# Fitting a nanobody to a bacterial antitoxin

This site on a bacterial addiction module antitoxin mixes oily side chains with charged ones across several helices and a strand. A binder has to cover the nonpolar patches without stranding a charge away from water or meeting it with a like charge.

Target sequence: MTAPSKTFDFQDRDNLLRDPEQASIYLAECLEDGDMELFQEALRNVAKAQIGGVRAVAEQAHLSRENLYRALSKNGKPQLETVSKMLSALGLKFTVTPAHR

Starting nanobody: QVQLVESGGGLVQPGGSLRLSCAASGFNFKLSIMNWVRQPPGKGLEWVSGIFPGGTFPTYADSVEGRFTIIRDNDKKMVYLQMTSLKTEDTAVYYCARELPTSLDDPGVRLDVEGQGTQVTVSS

The two are predicted to dock like this:
């Protein structure tokens, strides 16, 4: 027996994802397992949590709303540059570290 | 197949303590944001607490902060809710939930409430 999915609006979770340090840890954990779908899902969650939502992120990243929505869709395959612009708008950047071996 | 099985509820006096458990299977638990929600008698669901992957960054509703602690065990695929200083207003059916992807236009967070829940009754 399955309860239905519900939408909730709670501020504490969004506040955590607005902090770049916390968002970076969340995004990095998703990316570390090599699961690109989970990373894109995490990026959607971080973008949605921002003040002004996804629209504000698109404006700060200098991306059209359509391009950002396509990049963050579950079937999206965004260019690395697009992801980099979104991360910059979120106060984040890519970094590369040696793999553990 | 996603399964979330809640347990540990019961009848307690005000000021008492309980520990709820949630056993999870059928999804990538380690990388999921996990939550507790509750349904008080005659009311809709309300969010109680959430915890990010890796067991870090627990979050709480104002009404339970300082009294409840959310804990996850990724090896056992378990989420716990340690409740203390219980009040009659904490009486509810408690459900474990995982976050689901949502449309970029949808407000809020979408939680997948799969289990039957566990009843917590706080009564003198």
């Amino acid at each position: 027996m399955t309860a239905p999915s519900k939408t909730f609006d709670f501020q504490d979770r969004d506040n955590l994802l607005r902090d770049p340090e916390q968002a970076s840890i969340y995004l990095a954990e998703c990316l570390e397992d090599g699961d690109m779908e989970l990373f894109q899902e995490a990026l959607r969650n971080v973008a949605k949590a921002q003040i002004g939502g996804v629209r504000a992120v698109a404006e700060q990243a200098h991306l059209s709303r359509e391009n950002l929505y396509r990049a963050l869709s579950k079937n999206g395959k965004p260019q690395l540059e697009t992801v980099s612009k979104m991360l910059s708008a979120l106060g984040l950047k890519f970094t590369v570290t040696p793999a553990h071996r | 197949q996603v399964q979330l099985v809640e347990s540990g509820g019961g009848l307690v006096q005000p000021g008492g303590s309980l520990r709820l458990s949630c056993a999870a299977s059928g999804f990538n638990f380690k990388l999921s944001i996990m939550n507790w929600v509750r349904q008080p008698p005659g009311k809709g669901l309300e969010w109680v607490s959430g915890i990010f992957p890796g067991g870090t960054f627990p979050t709480y509703a104002d009404s339970v902060e300082g009294r409840f602690t959310i804990i996850r065990d990724n090896d056992k695929k378990m989420v716990y809710l340690q409740m203390t200083s219980l009040k009659t207003e904490d009486t509810a059916v408690y459900y474990c939930a995982r976050e689901l992807p949502t449309s970029l236009d949808d407000p809020g967070v979408r939680l997948d409430v799969e289990g039957q829940g566990t009843q917590v009754t706080v009564s003198s």

All structures and binding effects here are computed, not measured. Numbering is sequential along each chain and follows no antibody scheme. Each candidate mutates the running best, initially the starting nanobody, so mutated residues are always the binder's and their contact partners the target's.

## The helical face and the long binder loop

Problem 1. Binder Phe52 rests on target Leu16, Leu17 and Tyr26, Pro53 on Tyr26, and Asp105 on Tyr69, with a hydrogen bond. What follows from Phe52→Trp, Pro53→Glu and Asp105→Thr?

Solution. The candidate ranks lower and is dropped. It has no reliable pose to inspect. Extra bulk and charge near Tyr26 may fit poorly, but any of the mutations could be responsible.

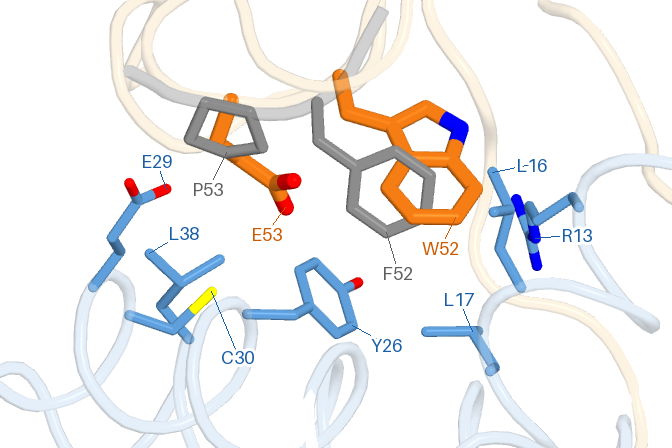
Phe52→Trp and Pro53→Glu near target Leu16, Leu17 and Tyr26, with old side chains gray, new ones orange and target residues blue. These views use one predicted model apiece and draw its polar contacts as dashes; the text goes by what most predictions agree on, which may be fewer bonds.

Problem 2. Asp105 hydrogen-bonds to target Tyr69, and Asp106 has a backbone hydrogen bond with Lys48. How do Asp105→Asn and Asp106→Ser fare?

Solution. The modelled interaction is about as strong, and the running best stays. Both bonds survive, suggesting that neither needs a negative charge.

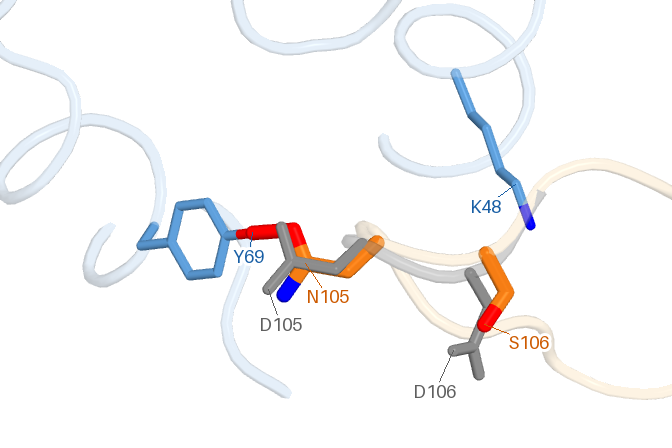
Asp105→Asn and Asp106→Ser beside target Lys48 and Tyr69.

Problem 3. Leu104 nestles among target Arg44, Lys48, Val54, Tyr69 and Leu72, while Val113 touches Ala3. What do Leu104→Ile and Val113→Leu do?

Solution. The candidate scores about level and is not kept. Ile104 retains Val54, Tyr69 and Leu72, and Leu113 makes a backbone hydrogen bond with Pro4. The pocket seems to tolerate either branched isomer.

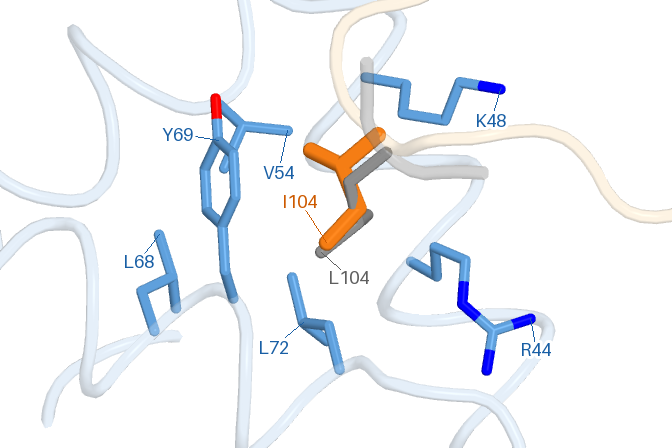
Leu104→Ile among target Arg44, Lys48, Val54, Tyr69 and Leu72.

## The target strand and the charged rim

Problem 4. Thr102 hydrogen-bonds to target Lys48, Asp106 has a backbone bond with it, and Arg110 skims Ser5, Lys6 and Thr7. What comes of Thr102→Glu, Asp106→Gln and Arg110→Thr?

Solution. The ranking hardly moves, so nothing carries forward. Glu102 only grazes Arg44 and Lys48, Gln106 keeps the backbone bond, and Thr110 hydrogen-bonds to Thr7. Gains and losses may cancel.

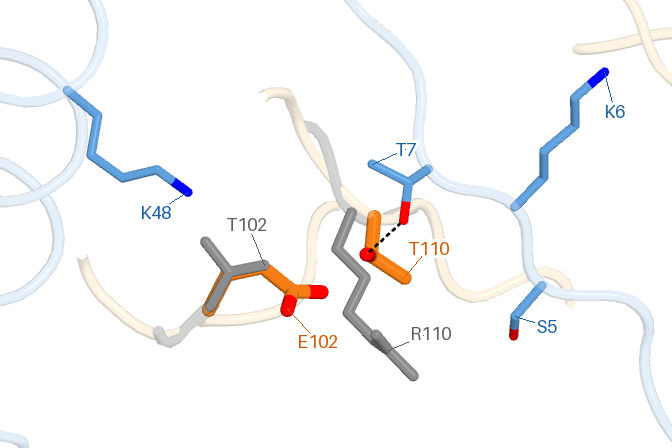
Thr102→Glu and Arg110→Thr with target Ser5, Lys6, Thr7 and Lys48.

Problem 5. Pro107 has no lasting partner, and Gly108 brushes target Thr7, Asp9 and Lys48. Leu111 pairs backbones with Lys6 and lies against Phe8. Where do Pro107→Ser, Gly108→Phe and Leu111→Tyr rank?

Solution. They rank alongside the running best, which stays. Ser107 brushes Gln11, Phe108 lies on Asp9 and Gln11, and Tyr111 covers Phe8 and Phe10. Backbone pairing shifts, joining Tyr111 to target Phe8 and binder Val109 to Phe10, apparently an equally serviceable arrangement.

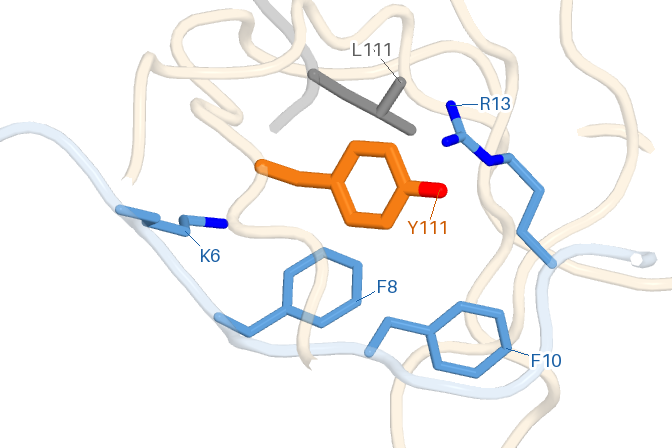
Leu111→Tyr near target Lys6, Phe8, Phe10 and Arg13.

Problem 6. Leu31 contacts target Asp33 and Leu38, Pro101 contacts Glu41, and Asp105 bonds to Tyr69. What is the effect of Leu31→Arg, Pro101→Met and Asp105→Val?

Solution. By the model, binding is about as likely, and the running best is unchanged. Arg31 only skirts Asp35, Glu37 and Leu38, while Met101 reaches Arg44 and Lys74. Val105 stays against Tyr69 without a hydrogen bond, so that bond may be dispensable.

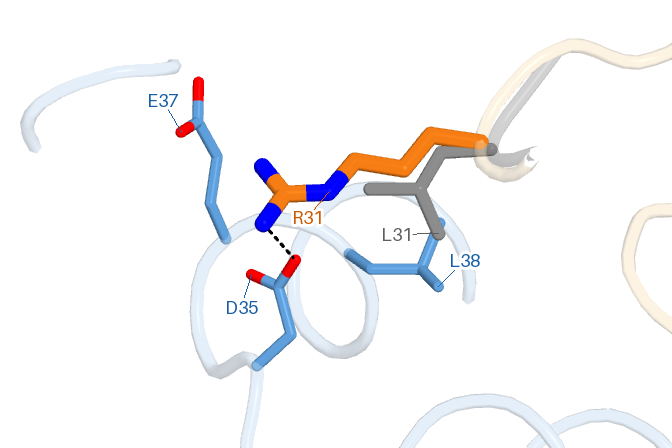
Leu31→Arg near target Asp35, Glu37 and Leu38, with the old binder overlaid on the new pose.

Problem 7. Leu31 touches target Asp33 and Leu38, while Val109 pairs backbones with Phe8 and touches Phe10 and Arg13. What about Leu31→Asn with Val109→Tyr?

Solution. Predicted stability is similar, and neither is adopted. Asn31 has faint contact with Leu38 and Glu41. Tyr109 keeps valine's partners, adds Lys48 and hydrogen-bonds to Asp14, perhaps offsetting the packing lost at binder position 31.

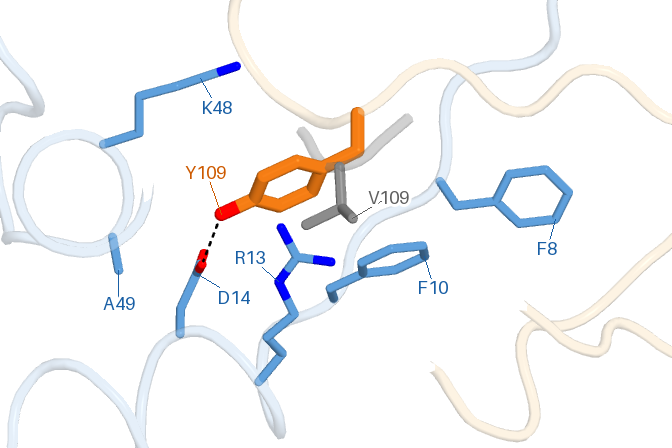
Val109→Tyr among target Phe8, Phe10, Arg13, Asp14 and Lys48.

## Around target Tyr26 and Leu38

Problem 8. Pro53 touches target Tyr26, Thr56 has no regular partner, and Arg110 skims Ser5, Lys6 and Thr7. How do Pro53→Leu, Thr56→Ser and Arg110→Glu fare?

Solution. They are predicted to stabilize the complex greatly, and this becomes the running best. Leu53 spans Tyr26, Leu38, Glu41 and Ala42. Ser56 makes side-chain and backbone hydrogen bonds to Glu29, while Glu110 scarcely meets the strand. Leucine probably fills a nonpolar hollow between helices while serine secures its edge, though their contributions are not isolated.

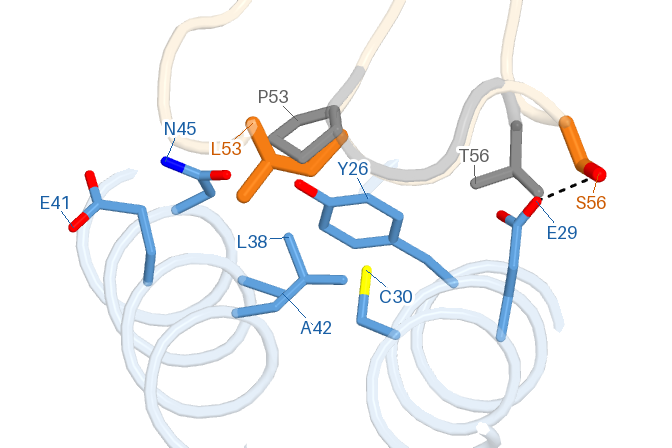
Pro53→Leu and Thr56→Ser near target Tyr26, Glu29, Leu38 and Ala42, with the old binder overlaid on the new pose.

Problem 9. Leu31 now lies against target Glu37, Leu38 and Glu41, and Asp106 grazes Lys48. What do Leu31→Asp and Asp106→Gln do?

Solution. The modelled interaction gets weaker, and both are discarded. Asp31 keeps only faint contact, Gln106 still grazes Lys48, and binder Ser56 loses its backbone bond to Glu29. Since earlier candidates tolerated arginine and asparagine at position 31, repulsion between aspartate and the target's glutamates is a plausible cause.

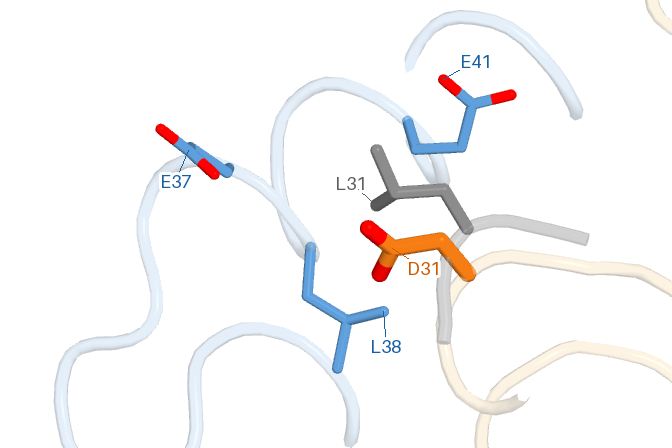
Leu31→Asp beside target Glu37, Leu38 and Glu41.

Problem 10. Binder Asn35 lightly touches target Phe10, as Asp106 does Lys48. What follows from Asn35→Ala and Asp106→Gln?

Solution. The candidate ranks about even and is set aside. Ala35 has no persistent contact, and Gln106 remains marginal. Binder Ser56 again loses its backbone bond, which points further toward Asp31 as the previous candidate's liability.

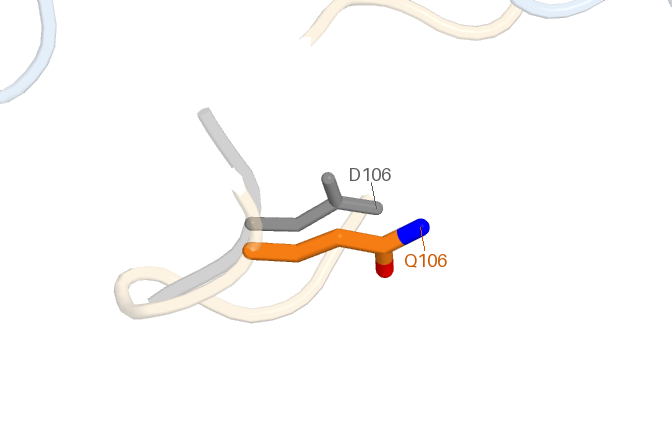
Asp106→Gln, with no target residue near enough to draw.

Problem 11. Phe57 covers target Leu16, Gln22, Ile25 and Tyr26, while Thr102 hydrogen-bonds with Arg44 and Lys48. Where do Phe57→Glu and Thr102→Gln land?

Solution. The candidate scores far below the running best and is dropped. The model cannot place it with confidence. Putting a carboxylate on a largely oily patch is the likelier cause, especially as an earlier candidate tolerated glutamate at binder position 102.

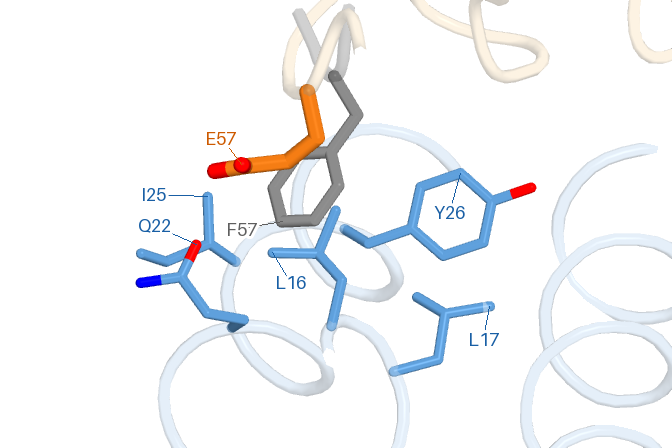
Phe57→Glu near target Leu16, Gln22, Ile25 and Tyr26, with the variant overlaid on the earlier pose.

Problem 12. Leu53 sits among target Tyr26, Leu38, Glu41 and Ala42, and Val109 pairs with Phe8 and touches Phe10. What results from Leu53→Phe and Val109→Leu?

Solution. The pair is predicted to destabilize the complex severely and is rejected. No dependable pose emerges. A rigid ring may be too large for leucine's hollow, although Leu109 could contribute.

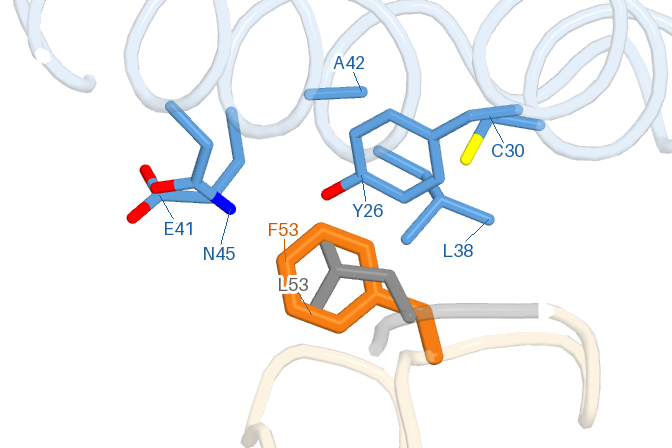
Leu53→Phe among target Tyr26, Leu38, Glu41 and Ala42.

Problem 13. Binder Lys30 forms a salt bridge with target Asp35, Leu31 touches Glu37, Leu38 and Glu41, and Phe57 covers the Ile25 patch. How do Lys30→Glu, Leu31→Asp and Phe57→Tyr fare?

Solution. This candidate is much less likely to bind, by the model, and the running best stands. Its placement is uncertain. The new carboxylates would face an acidic stretch and probably be repelled, and the tyrosine hydroxyl may add a cost.

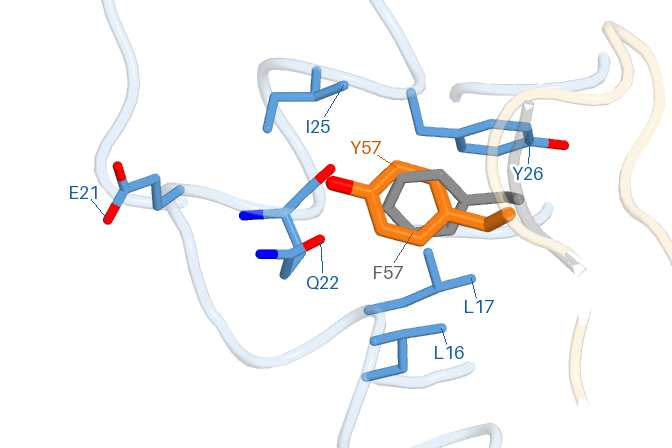
Phe57→Tyr near target Leu16, Gln22, Ile25 and Tyr26, with the variant overlaid on the earlier pose.

## Around target Arg13 and the basic patch

Problem 14. Leu53 occupies the hollow by target Tyr26 and Leu38, and Glu99 forms a salt bridge with Arg13. What do Leu53→Lys and Glu99→Asp do?

Solution. The candidate ranks far lower and is abandoned. Without a trustworthy pose the reasons are conjecture: lysine may bury a charge, and the shorter aspartate may struggle to reach Arg13.

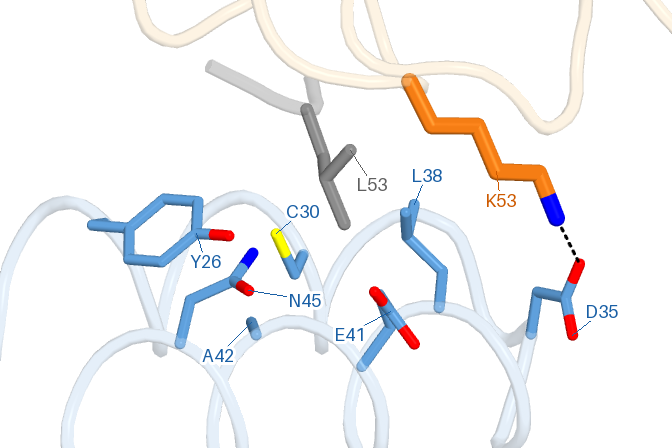
Leu53→Lys among target Tyr26, Leu38, Glu41 and Ala42.

Problem 15. Phe52 now contacts target Arg13, Leu17 and Tyr26, Val109 meets Phe8 and Phe10, and Glu110 skims Lys6 and Thr7. What comes of Phe52→Trp, Val109→Leu and Glu110→Ser?

Solution. The modelled interaction weakens, so none is kept. Trp52 adds contact with Asn45, Leu109 adds Arg13, and Ser110 hydrogen-bonds to Thr7. Binder Ser56 loses its backbone bond, but that was tolerated before, so the contacts do not explain the result. Crowding by tryptophan is one possibility.

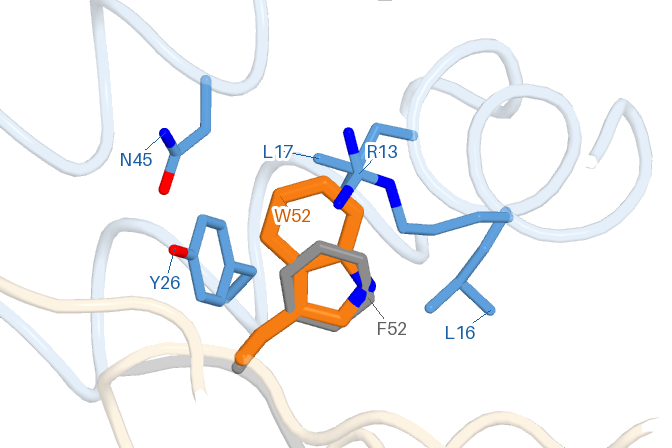
Phe52→Trp beside target Arg13, Leu17, Tyr26 and Asn45.

Problem 16. Phe52 rests on target Arg13, Leu17 and Tyr26, while Pro101 now lacks a steady partner. What follows from Phe52→Leu and Pro101→Glu?

Solution. The candidate scores above the running best and replaces it. Leu52 keeps the same partners with less bulk, and Glu101 forms a salt bridge with Lys74. The new charge pair, an easier fit, or both could account for the gain.

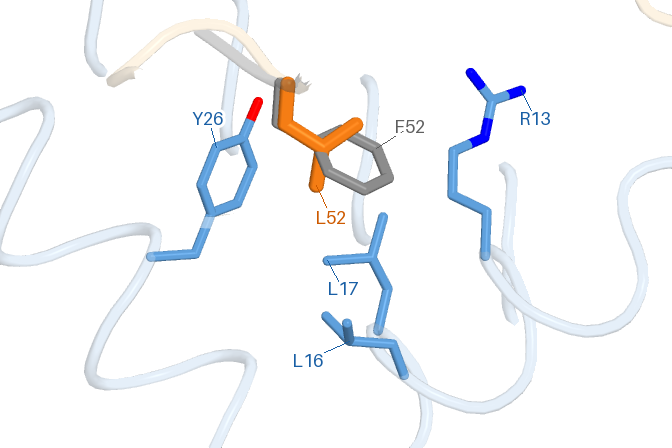
Phe52→Leu beside target Arg13, Leu16, Leu17 and Tyr26.

Problem 17. Asn28 grazes target Glu37, Glu99 pairs with Arg13, and Leu104 contacts Arg44, Lys48, Val54, Tyr69 and Leu72. How do Asn28→Tyr, Glu99→Tyr and Leu104→Met fare?

Solution. The modelled interaction gets much weaker, leaving the running best in place. Tyr28 finds no lasting partner, Tyr99 trades the salt bridge for contact with Phe10, and Met104 loses Lys48 and Leu72. Binder Glu101 switches from Lys74 to Lys48, which loses its bond with Thr102. The missing Arg13 bridge and a less well filled pocket are both plausible causes.

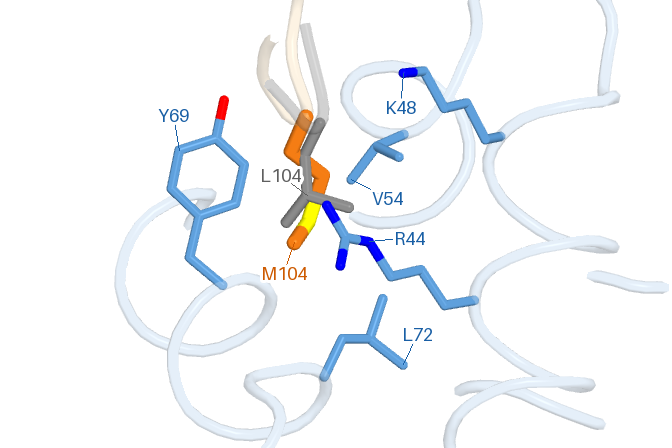
Leu104→Met among target Arg44, Lys48, Val54, Tyr69 and Leu72.

## The whole interface

The best design overall is candidate 16, carrying Phe52→Leu, Pro53→Leu, Thr56→Ser, Pro101→Glu and Arg110→Glu. It ranks far higher than the start, and its interface is predicted with moderate confidence.

Final sequence: QVQLVESGGGLVQPGGSLRLSCAASGFNFKLSIMNWVRQPPGKGLEWVSGILLGGSFPTYADSVEGRFTIIRDNDKKMVYLQMTSLKTEDTAVYYCARELETSLDDPGVELDVEGQGTQVTVSS

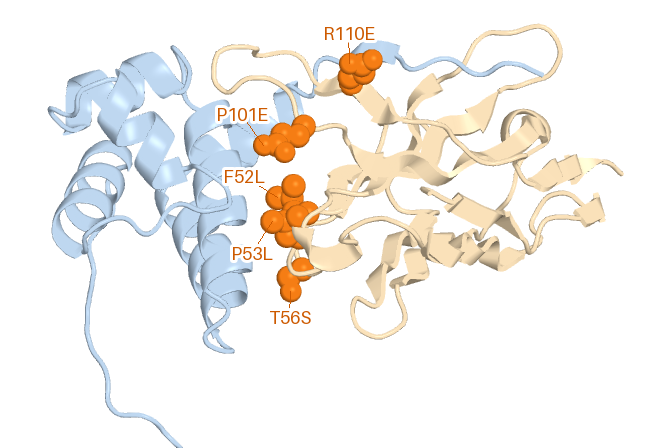
The final complex, with the target pale blue, the binder pale orange and side chains that differ from the start as orange spheres.

On the helical face, the predictions favor medium-sized aliphatic side chains at binder positions 52 and 53, around target Tyr26. Beside them, they favor phenylalanine at 57 and a small hydrogen-bonding residue at 56 for target Glu29. A branched nonpolar residue at 104 suits the pocket of target Val54, Tyr69 and Leu72. Binder positions 109 and 111 hold the strand through their backbones and cover target Phe10, while 105 and 106 accept varied side chains.

The favored charges are complementary: binder Lys30 with target Asp35, Glu99 with Arg13, and Glu101 with Lys74. The predictions disfavor candidates with acids at binder positions 30, 31 or 57, tryptophan at 52, a charged or aromatic residue at 53, or a replacement for Glu99. Because mutations came in groups, each of these preferences remains an inference.